# Side-chain edits to a nanobody modelled against an ester cyclase

The target was an ester cyclase from Anaerolineae, possibly one domain of a longer protein. The site was a largely nonpolar surface formed by a helical stretch, a nearby loop and the C-terminal tail.

Target sequence: MSTEQNKAVVRRFIEQVLNTKDVALVDELMAPDYVNHLMPGGREGFKQFVTMMPSAFPDLKWDLNIEHLIAEGDYVVVRATMHVTNAGKEASGSGLGEYRVVNGKIAEDWPISIGAELMQQVGVALPG

Starting nanobody sequence: EVQLVESGGGLVQAGGSLRLSCVASGITEILLYMAWYRQPPGNERDWVATILGDVTDYADSVKGRFTVSRDNAKNTLYLQMNSLEPEDTATYYCWDYEFRIWGQGTLVTVSS

The predicted pose of the binder on its target:
Amino acid sequence: MSTEQNKAVVRRFIEQVLNTKDVALVDELMAPDYVNHLMPGGREGFKQFVTMMPSAFPDLKWDLNIEHLIAEGDYVVVRATMHVTNAGKEASGSGLGEYRVVNGKIAEDWPISIGAELMQQVGVALPG
Amino acid sequence: EVQLVESGGGLVQAGGSLRLSCVASGITEILLYMAWYRQPPGNERDWVATILGDVTDYADSVKGRFTVSRDNAKNTLYLQMNSLEPEDTATYYCWDYEFRIWGQGTLVTVSS
Repeated sequence: MSTEQNKAVVRRFIEQVLNTKDVALVDELMAPDYVNHLMPGGREGFKQFVTMMPSAFPDLKWDLNIEHLIAEGDYVVVRATMHVTNAGKEASGSGLGEYRVVNGKIAEDWPISIGAELMQQVGVALPG
Repeated sequence: EVQLVESGGGLVQAGGSLRLSCVASGITEILLYMAWYRQPPGNERDWVATILGDVTDYADSVKGRFTVSRDNAKNTLYLQMNSLEPEDTATYYCWDYEFRIWGQGTLVTVSS
């Protein structure tokens, strides 16, 4: 797969799964042996996270705006601005995330470093 | 240091029940976001159940048979396992999303 094809996979994941919270594309975009370095459980653990967070925090919304995608070999680094709102509180910041893409699917995910901090700022208890 | 310790595993016949406990120590706060995983012999850890606040979710393979709950006064996470099947044989681990730590595990063996 070319680096441009790898960037396209990551862009689609951010825009059509993370930002929409729609898990319908998880099996298409993520490898069967997918690993997320902030949580266990592979693809199923990721689906559970994305569906439970809005259930537990009904006012919670997040959105990632891609600034840059940089790719080398199988790896894609994303600089993005993340905006989070919950219960009338608002936070935003810019950070880096990293993905390894193999055979057109995300195999590894190092989530954007500021995500947990922004969630905490809007009253979502994921400190750390 | 925050630690998680599982207990309650053992040998049980198919159709039986067990209740697992996961006690959190080294913290005065309530851990709101926790999960149970299991590792069958020779396999990877599989998700079993998650609790976030009062919201729970379960893997399809255990839905209707397992119940996750929490006693905040004891800082303890529970997994009630009913109608056990030999396929439920595994080492069961609790996981905390805040500190990103595992317990040491408790073995459940379900004989046919």

All structures and effects of sequence changes were computed rather than measured. Numbering ran sequentially along each chain, not by an antibody scheme. Initially, the binder's CDR2 loop lay against the target helix around Met52, its framework met the target loop at Pro40, and CDR1 and CDR3 reached the tail. Each variant was made from, and compared with, the current lead (the best binder so far).

## 1. Isoleucine 51 to serine and leucine 52 to asparagine

Binder Ile51 only grazed target Met52, whereas Leu52 rested against target Met52, Met53 and Ala56. Predicted affinity following these edits turned out far lower. No reliable binding arrangement emerged, perhaps because polar asparagine suited the greasy methionines poorly, or because serine loosened the nanobody's own packing.

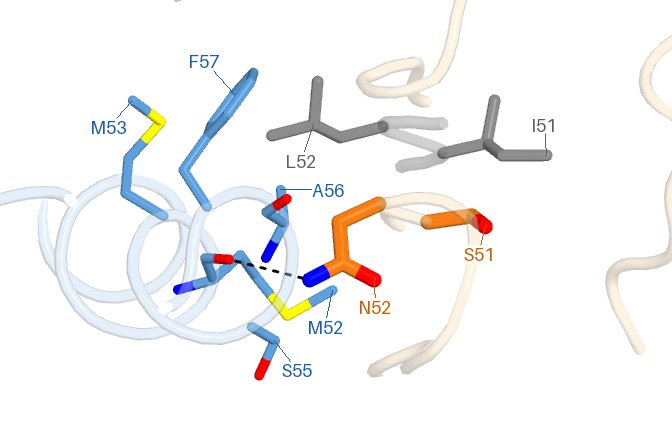
Leucine 52 to asparagine and isoleucine 51 to serine near target Met52, Met53 and Ala56, with old side chains gray, new ones orange and target residues blue. Here and below, any dashes link polar atoms that lie close in one sampled model; the description keeps to bonds found in a majority of the models.

## 2. Tyrosine 33 to arginine and leucine 52 to phenylalanine

Binder Tyr33 touched target Phe49 and Leu126, and Leu52 sat on the target helix. The change seemed to hurt predicted binding badly. The nanobody could not be placed with confidence. Arginine may have brought charge into nonpolar surroundings, while phenylalanine may have been too bulky.

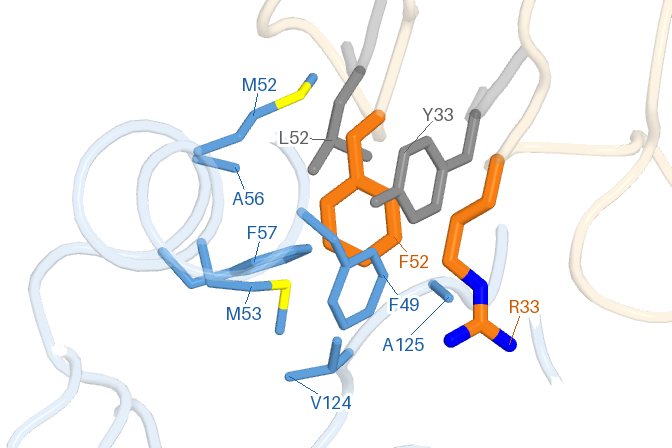
Leucine 52 to phenylalanine and tyrosine 33 to arginine near target Phe49, Met52 and Met53.

## 3. Leucine 52 to serine and glutamate 98 to glutamine

Binder Leu52 covered the target's helical methionines, and Glu98 lay against target Pro127. This pair was worth a look because it severely impaired modelled binding. The resulting geometry was uncertain, but serine offered little nonpolar surface and glutamine removed a charge, either of which could have mattered.

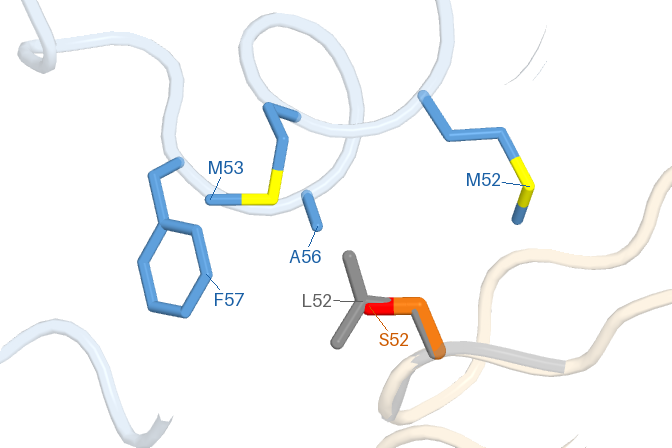
Leucine 52 to serine, overlaid on the earlier design's pose, near target Met52, Met53 and Ala56.

## 4. Valine 55 to tryptophan and tryptophan 95 to leucine

Binder Val55 contacted target Met52, Ser55 and Ala56, while Trp95 met target Pro40. When it came to these edits, predicted binding got much worse. No dependable complex was obtained. Aromatic rings stack well on proline, so leucine possibly weakened that anchor, and the new tryptophan may have crowded the helix.

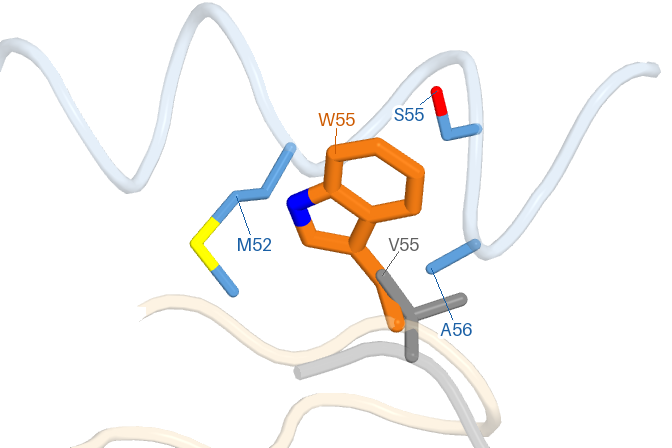
Valine 55 to tryptophan beside target Met52, Ser55 and Ala56.

## 5. Threonine 50 to arginine and aspartate 57 to serine

Both original binder residues touched target Met52, and Thr50 also met target Gln48. The variant's computed affinity decreased sharply. Its placement was unresolved, although a long, charged arginine plausibly fitted poorly where a compact threonine had been.

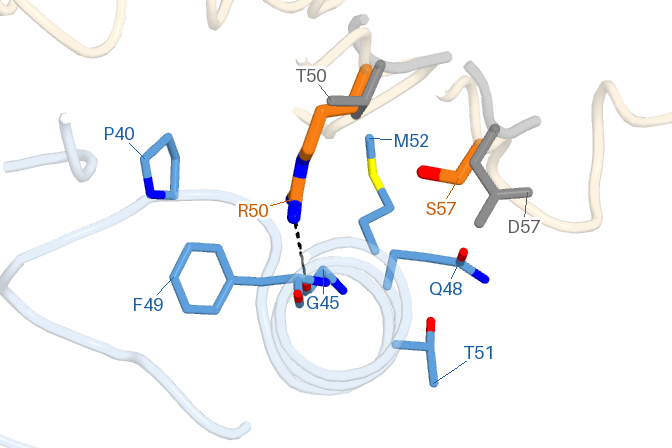
Threonine 50 to arginine and aspartate 57 to serine near target Gln48 and Met52.

## 6. Aspartate 57 to phenylalanine and glutamate 98 to tyrosine

Binder Asp57 and Glu98 bordered target Met52 and Pro127, respectively. With both aromatics in place, the target was predicted to be engaged far less well than by the current lead. No contacts could be assigned reliably. Added bulk or the loss of two negative charges may have been responsible.

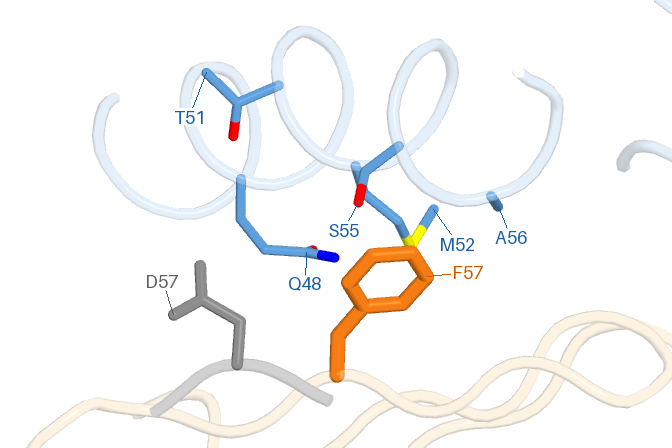
Aspartate 57 to phenylalanine near target Thr51, Met52 and Ser55.

## 7. Tyrosine 33 to valine and glutamate 98 to serine

Binder Tyr33 bridged target Phe49 and Leu126, and Glu98 reached target Pro127. Expected affinity after these edits turned out much lower. The nanobody found no convincing position, possibly because the shorter side chains left gaps against the helix and tail.

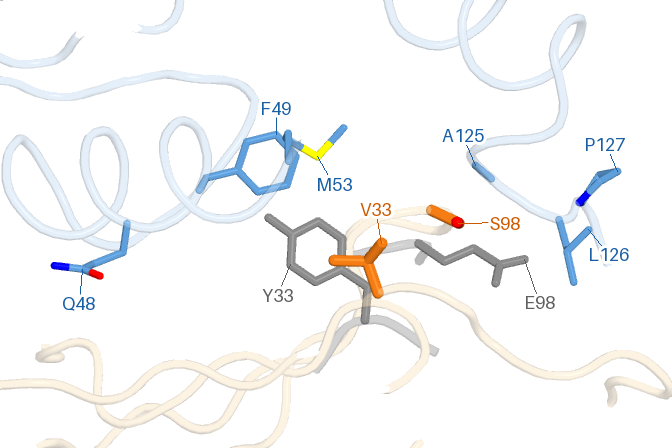
Tyrosine 33 to valine and glutamate 98 to serine near target Phe49, Leu126 and Pro127.

## 8. Threonine 50 to asparagine and leucine 52 to isoleucine

Binder Thr50 adjoined target Gln48 and Met52, and Leu52 covered target Met52, Met53 and Ala56. The change seemed to hurt predicted binding, so the starting design remained the current lead. Asn50 kept only target Met52, and Ile52 exchanged target Met53 for Phe57. Binder Tyr33 also lost target Leu126, and Val55 lost target Met52, suggesting that modest changes of shape had shifted the wider fit.

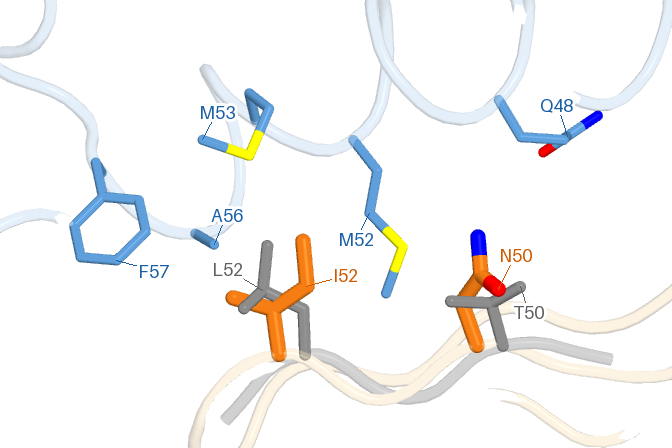
Leucine 52 to isoleucine and threonine 50 to asparagine near target Gln48, Met52 and Phe57.

## 9. Glycine 53 to arginine and glutamate 98 to aspartate

Binder Gly53 had no consistent target contact, and Glu98 leaned on target Pro127. The pair merited a look because it greatly improved predicted binding, and this variant became the current lead.

Arg53 lay against target Ala56 and Phe57 and hydrogen-bonded to the Ala56 backbone. Asp98 met target Ala125 and Leu126 and hydrogen-bonded to the Leu126 backbone. Binder Glu29 and Phe99 also gained contact with target Leu126, while Tyr33 lost it. Even nonpolar residues offer polar backbone groups, and bonding to these probably secured both ends of the site, although neither edit was tested alone.

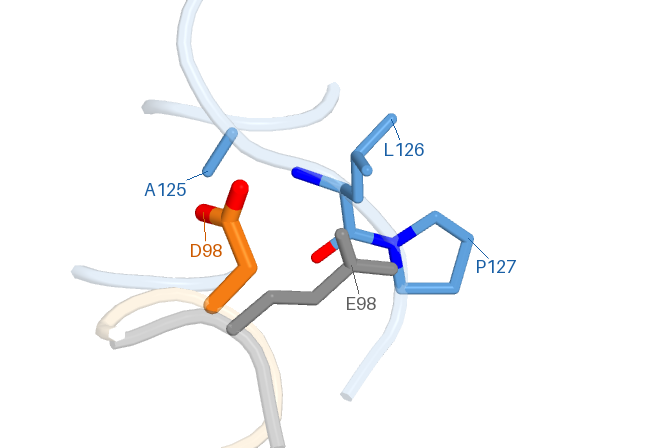
Glutamate 98 to aspartate beside target Ala125, Leu126 and Pro127.

## 10. Leucine 52 to isoleucine and phenylalanine 99 to tryptophan

Binder Leu52 now touched target Met52, Met53, Ala56 and Phe57, while Phe99 spanned target Leu126, Pro127 and Gly128. As for these edits, modelled binding got worse. Ile52 retained the same partners, but Trp99 kept only Gly128, suggesting that the larger ring fitted the tail less well.

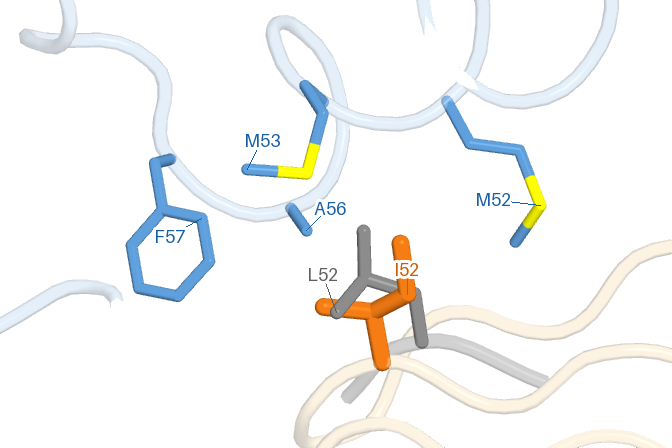
Leucine 52 to isoleucine beside target Met52, Met53, Ala56 and Phe57.

## 11. Aspartate 98 to glutamine and phenylalanine 99 to tyrosine

Binder Asp98 and Phe99 together held the target tail from Ala125 to Gly128. The variant's predicted affinity decreased. Gln98 merely brushed target Leu126 and Pro127, Tyr99 made no lasting contact, and binder Glu29 lost target Leu126. Release of the tail, including its backbone hydrogen bond, was the likely cause.

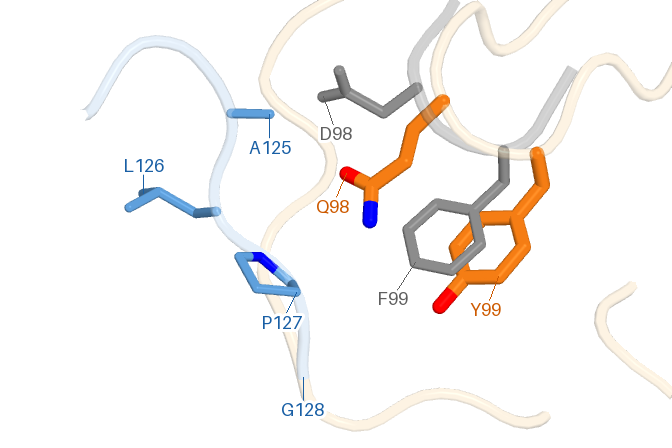
Aspartate 98 to glutamine and phenylalanine 99 to tyrosine near target Ala125 through Gly128.

## 12. Tyrosine 33 to leucine and isoleucine 51 to leucine

Binder Tyr33 rested on target Phe49, and Ile51 scarcely reached target Met52. With both leucines in place, predicted engagement was poorer than for the current lead. Leu33 met target Phe57 instead, and Leu51 had no stable partner. Binder Leu52 and Tyr97 picked up target Phe49, but Trp47 lost a hydrogen bond to target Gln48, and Phe99 lost target Leu126. The repacking apparently did not compensate for these losses.

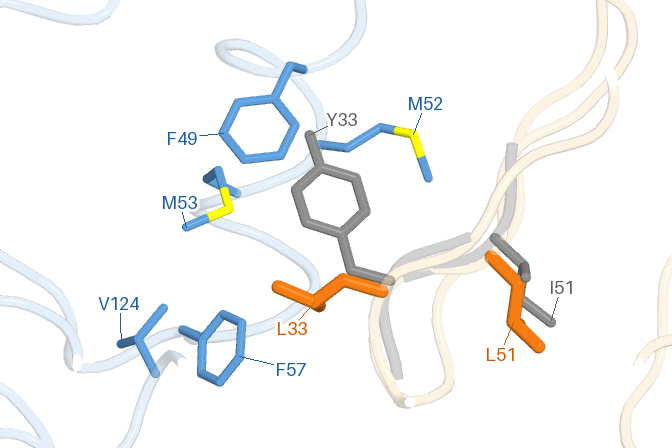
Tyrosine 33 to leucine and isoleucine 51 to leucine near target Phe49, Met52 and Phe57.

## 13. Leucine 52 to valine and tyrosine 97 to phenylalanine

Binder Leu52 contacted target Met52, Met53, Ala56 and Phe57, and Tyr97 touched target Met39. The change seemed to help predicted binding, and both edits were carried forward into the current lead.

Val52 kept only target Met52 and Ala56, while Phe97 settled against target Phe49. Binder Leu32 gained target Phe57 and Trp95 gained target Met39, though Phe99 lost target Leu126. A smaller aliphatic side chain, a ring without its hydroxyl, or both may have allowed closer nonpolar packing.

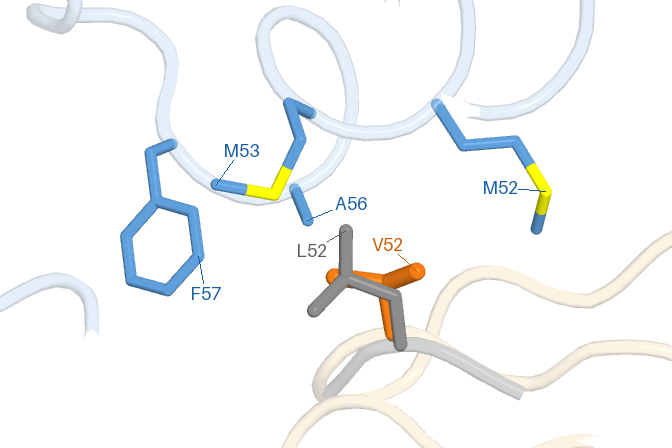
Leucine 52 to valine near target Met52, Met53, Ala56 and Phe57.

## 14. Isoleucine 30 to valine and threonine 56 to alanine

Binder Ile30 and Thr56 only skimmed target Leu126 and Met52, respectively. These edits were worth a look because they left predicted binding essentially unmoved, and the current lead was retained. Both replacements made the same glancing contacts, consistent with peripheral positions that tolerated trimming.

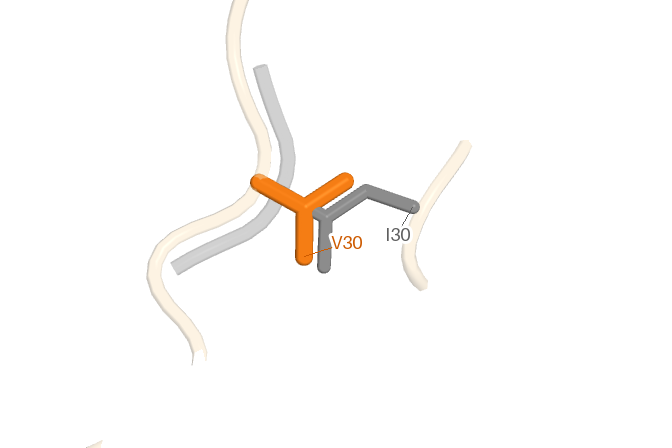
Isoleucine 30 to valine, with no target residue near enough to be drawn.

## 15. Aspartate 98 to glutamate and arginine 100 to aspartate

Binder Asp98 touched target Ala125 and bonded to the Leu126 backbone, while Arg100 lay along target Leu38. When it came to this pair, computed binding got far worse. Glu98 kept only Ala125, and Asp100 had no regular partner. Binder Glu29 and Phe99 also lost tail contacts. Glutamate was perhaps too long for the backbone bond, and aspartate too short to reach Leu38.

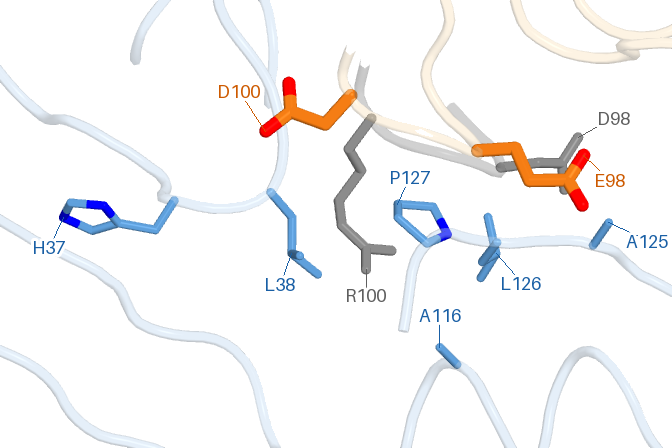
Aspartate 98 to glutamate and arginine 100 to aspartate near target Leu38, Ala125 and Leu126.

## 16. Arginine 53 to aspartate and tryptophan 95 to isoleucine

Binder Arg53 held target Ala56 and Phe57, and Trp95 covered target Met39 and Pro40. The variant's expected affinity decreased steeply. No trustworthy arrangement remained. Aspartate presumably could not replace arginine as a hydrogen-bond donor, and isoleucine lacked a broad ring to lay against proline.

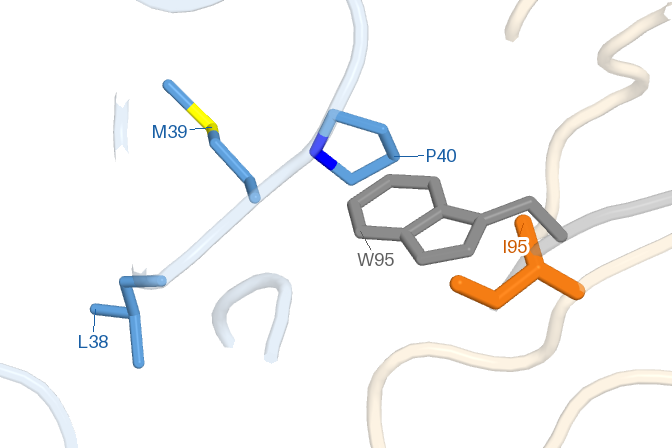
Tryptophan 95 to isoleucine near target Leu38, Met39 and Pro40.

## 17. Leucine 31 to arginine and tyrosine 33 to tryptophan

Binder Leu31 lightly brushed target Leu126, and Tyr33 contacted target Phe49 and Met53. With these edits in place, modelled engagement was far weaker than for the current lead. Arg31 reached Leu126 and Trp33 kept both partners, so the local contacts did not explain the drop.

Elsewhere, target Met39 passed from binder Trp95 to Phe97, binder Tyr37 lost target Gly41, and Thr50 lost its hydrogen bond to target Gln48. The larger ring may have displaced its neighbours.

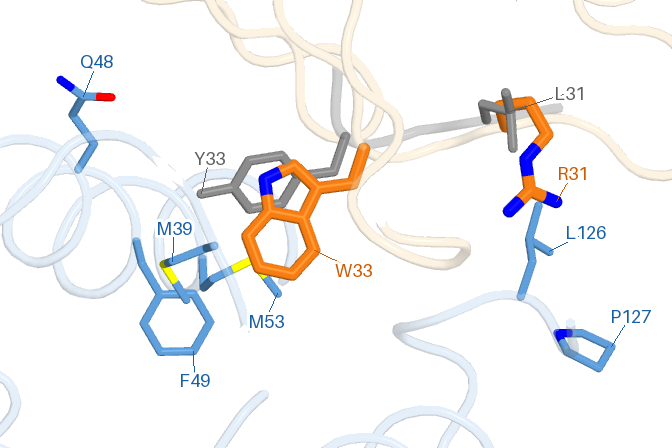
Tyrosine 33 to tryptophan and leucine 31 to arginine near target Phe49, Met53 and Leu126.

## The resulting design and the target's preferences

Variant 13 was the best overall, with far better predicted binding than the starting design. It carried leucine 52 to valine, glycine 53 to arginine, tyrosine 97 to phenylalanine and glutamate 98 to aspartate.

Final sequence: EVQLVESGGGLVQAGGSLRLSCVASGITEILLYMAWYRQPPGNERDWVATIVRDVTDYADSVKGRFTVSRDNAKNTLYLQMNSLEPEDTATYYCWDFDFRIWGQGTLVTVSS

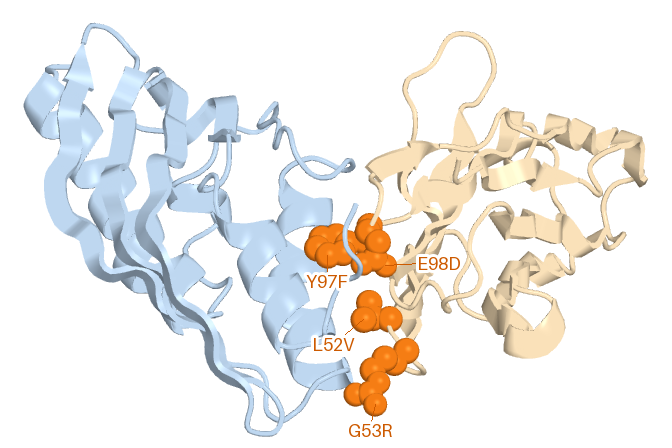
The final complex, with the target pale blue, the binder pale orange and side chains that differ from the start as orange spheres.

Because all edits came in pairs, preferences at single positions remained inferences. Overall, the predictions favored a closely fitted nonpolar centre flanked by hydrogen bonds to the target backbone. At the centre, binder Tyr33 and Phe97 set aromatic rings against target Phe49, while compact Val52 and Val55 followed the helix, and Trp47 and Thr50 hydrogen-bonded to target Gln48. Binder Tyr37, Trp95 and Trp102 surrounded target Pro40 with more rings, and the long Arg100 reached target Leu38. At the edges, the favored binder residues were a long hydrogen-bond donor, Arg53, for the backbone of target Ala56, and a short acceptor, Asp98, for that of target Leu126, with Phe99 alongside on the tail.

The predictions disfavored variants with polar or aromatic residues at binder position 52, and even isoleucine there appeared only in poorer designs. They also argued against adding bulk at binder positions 50, 55, 57 or 99, replacing Tyr33 or Trp95, lengthening Asp98, and reversing the charge of Arg53 or Arg100.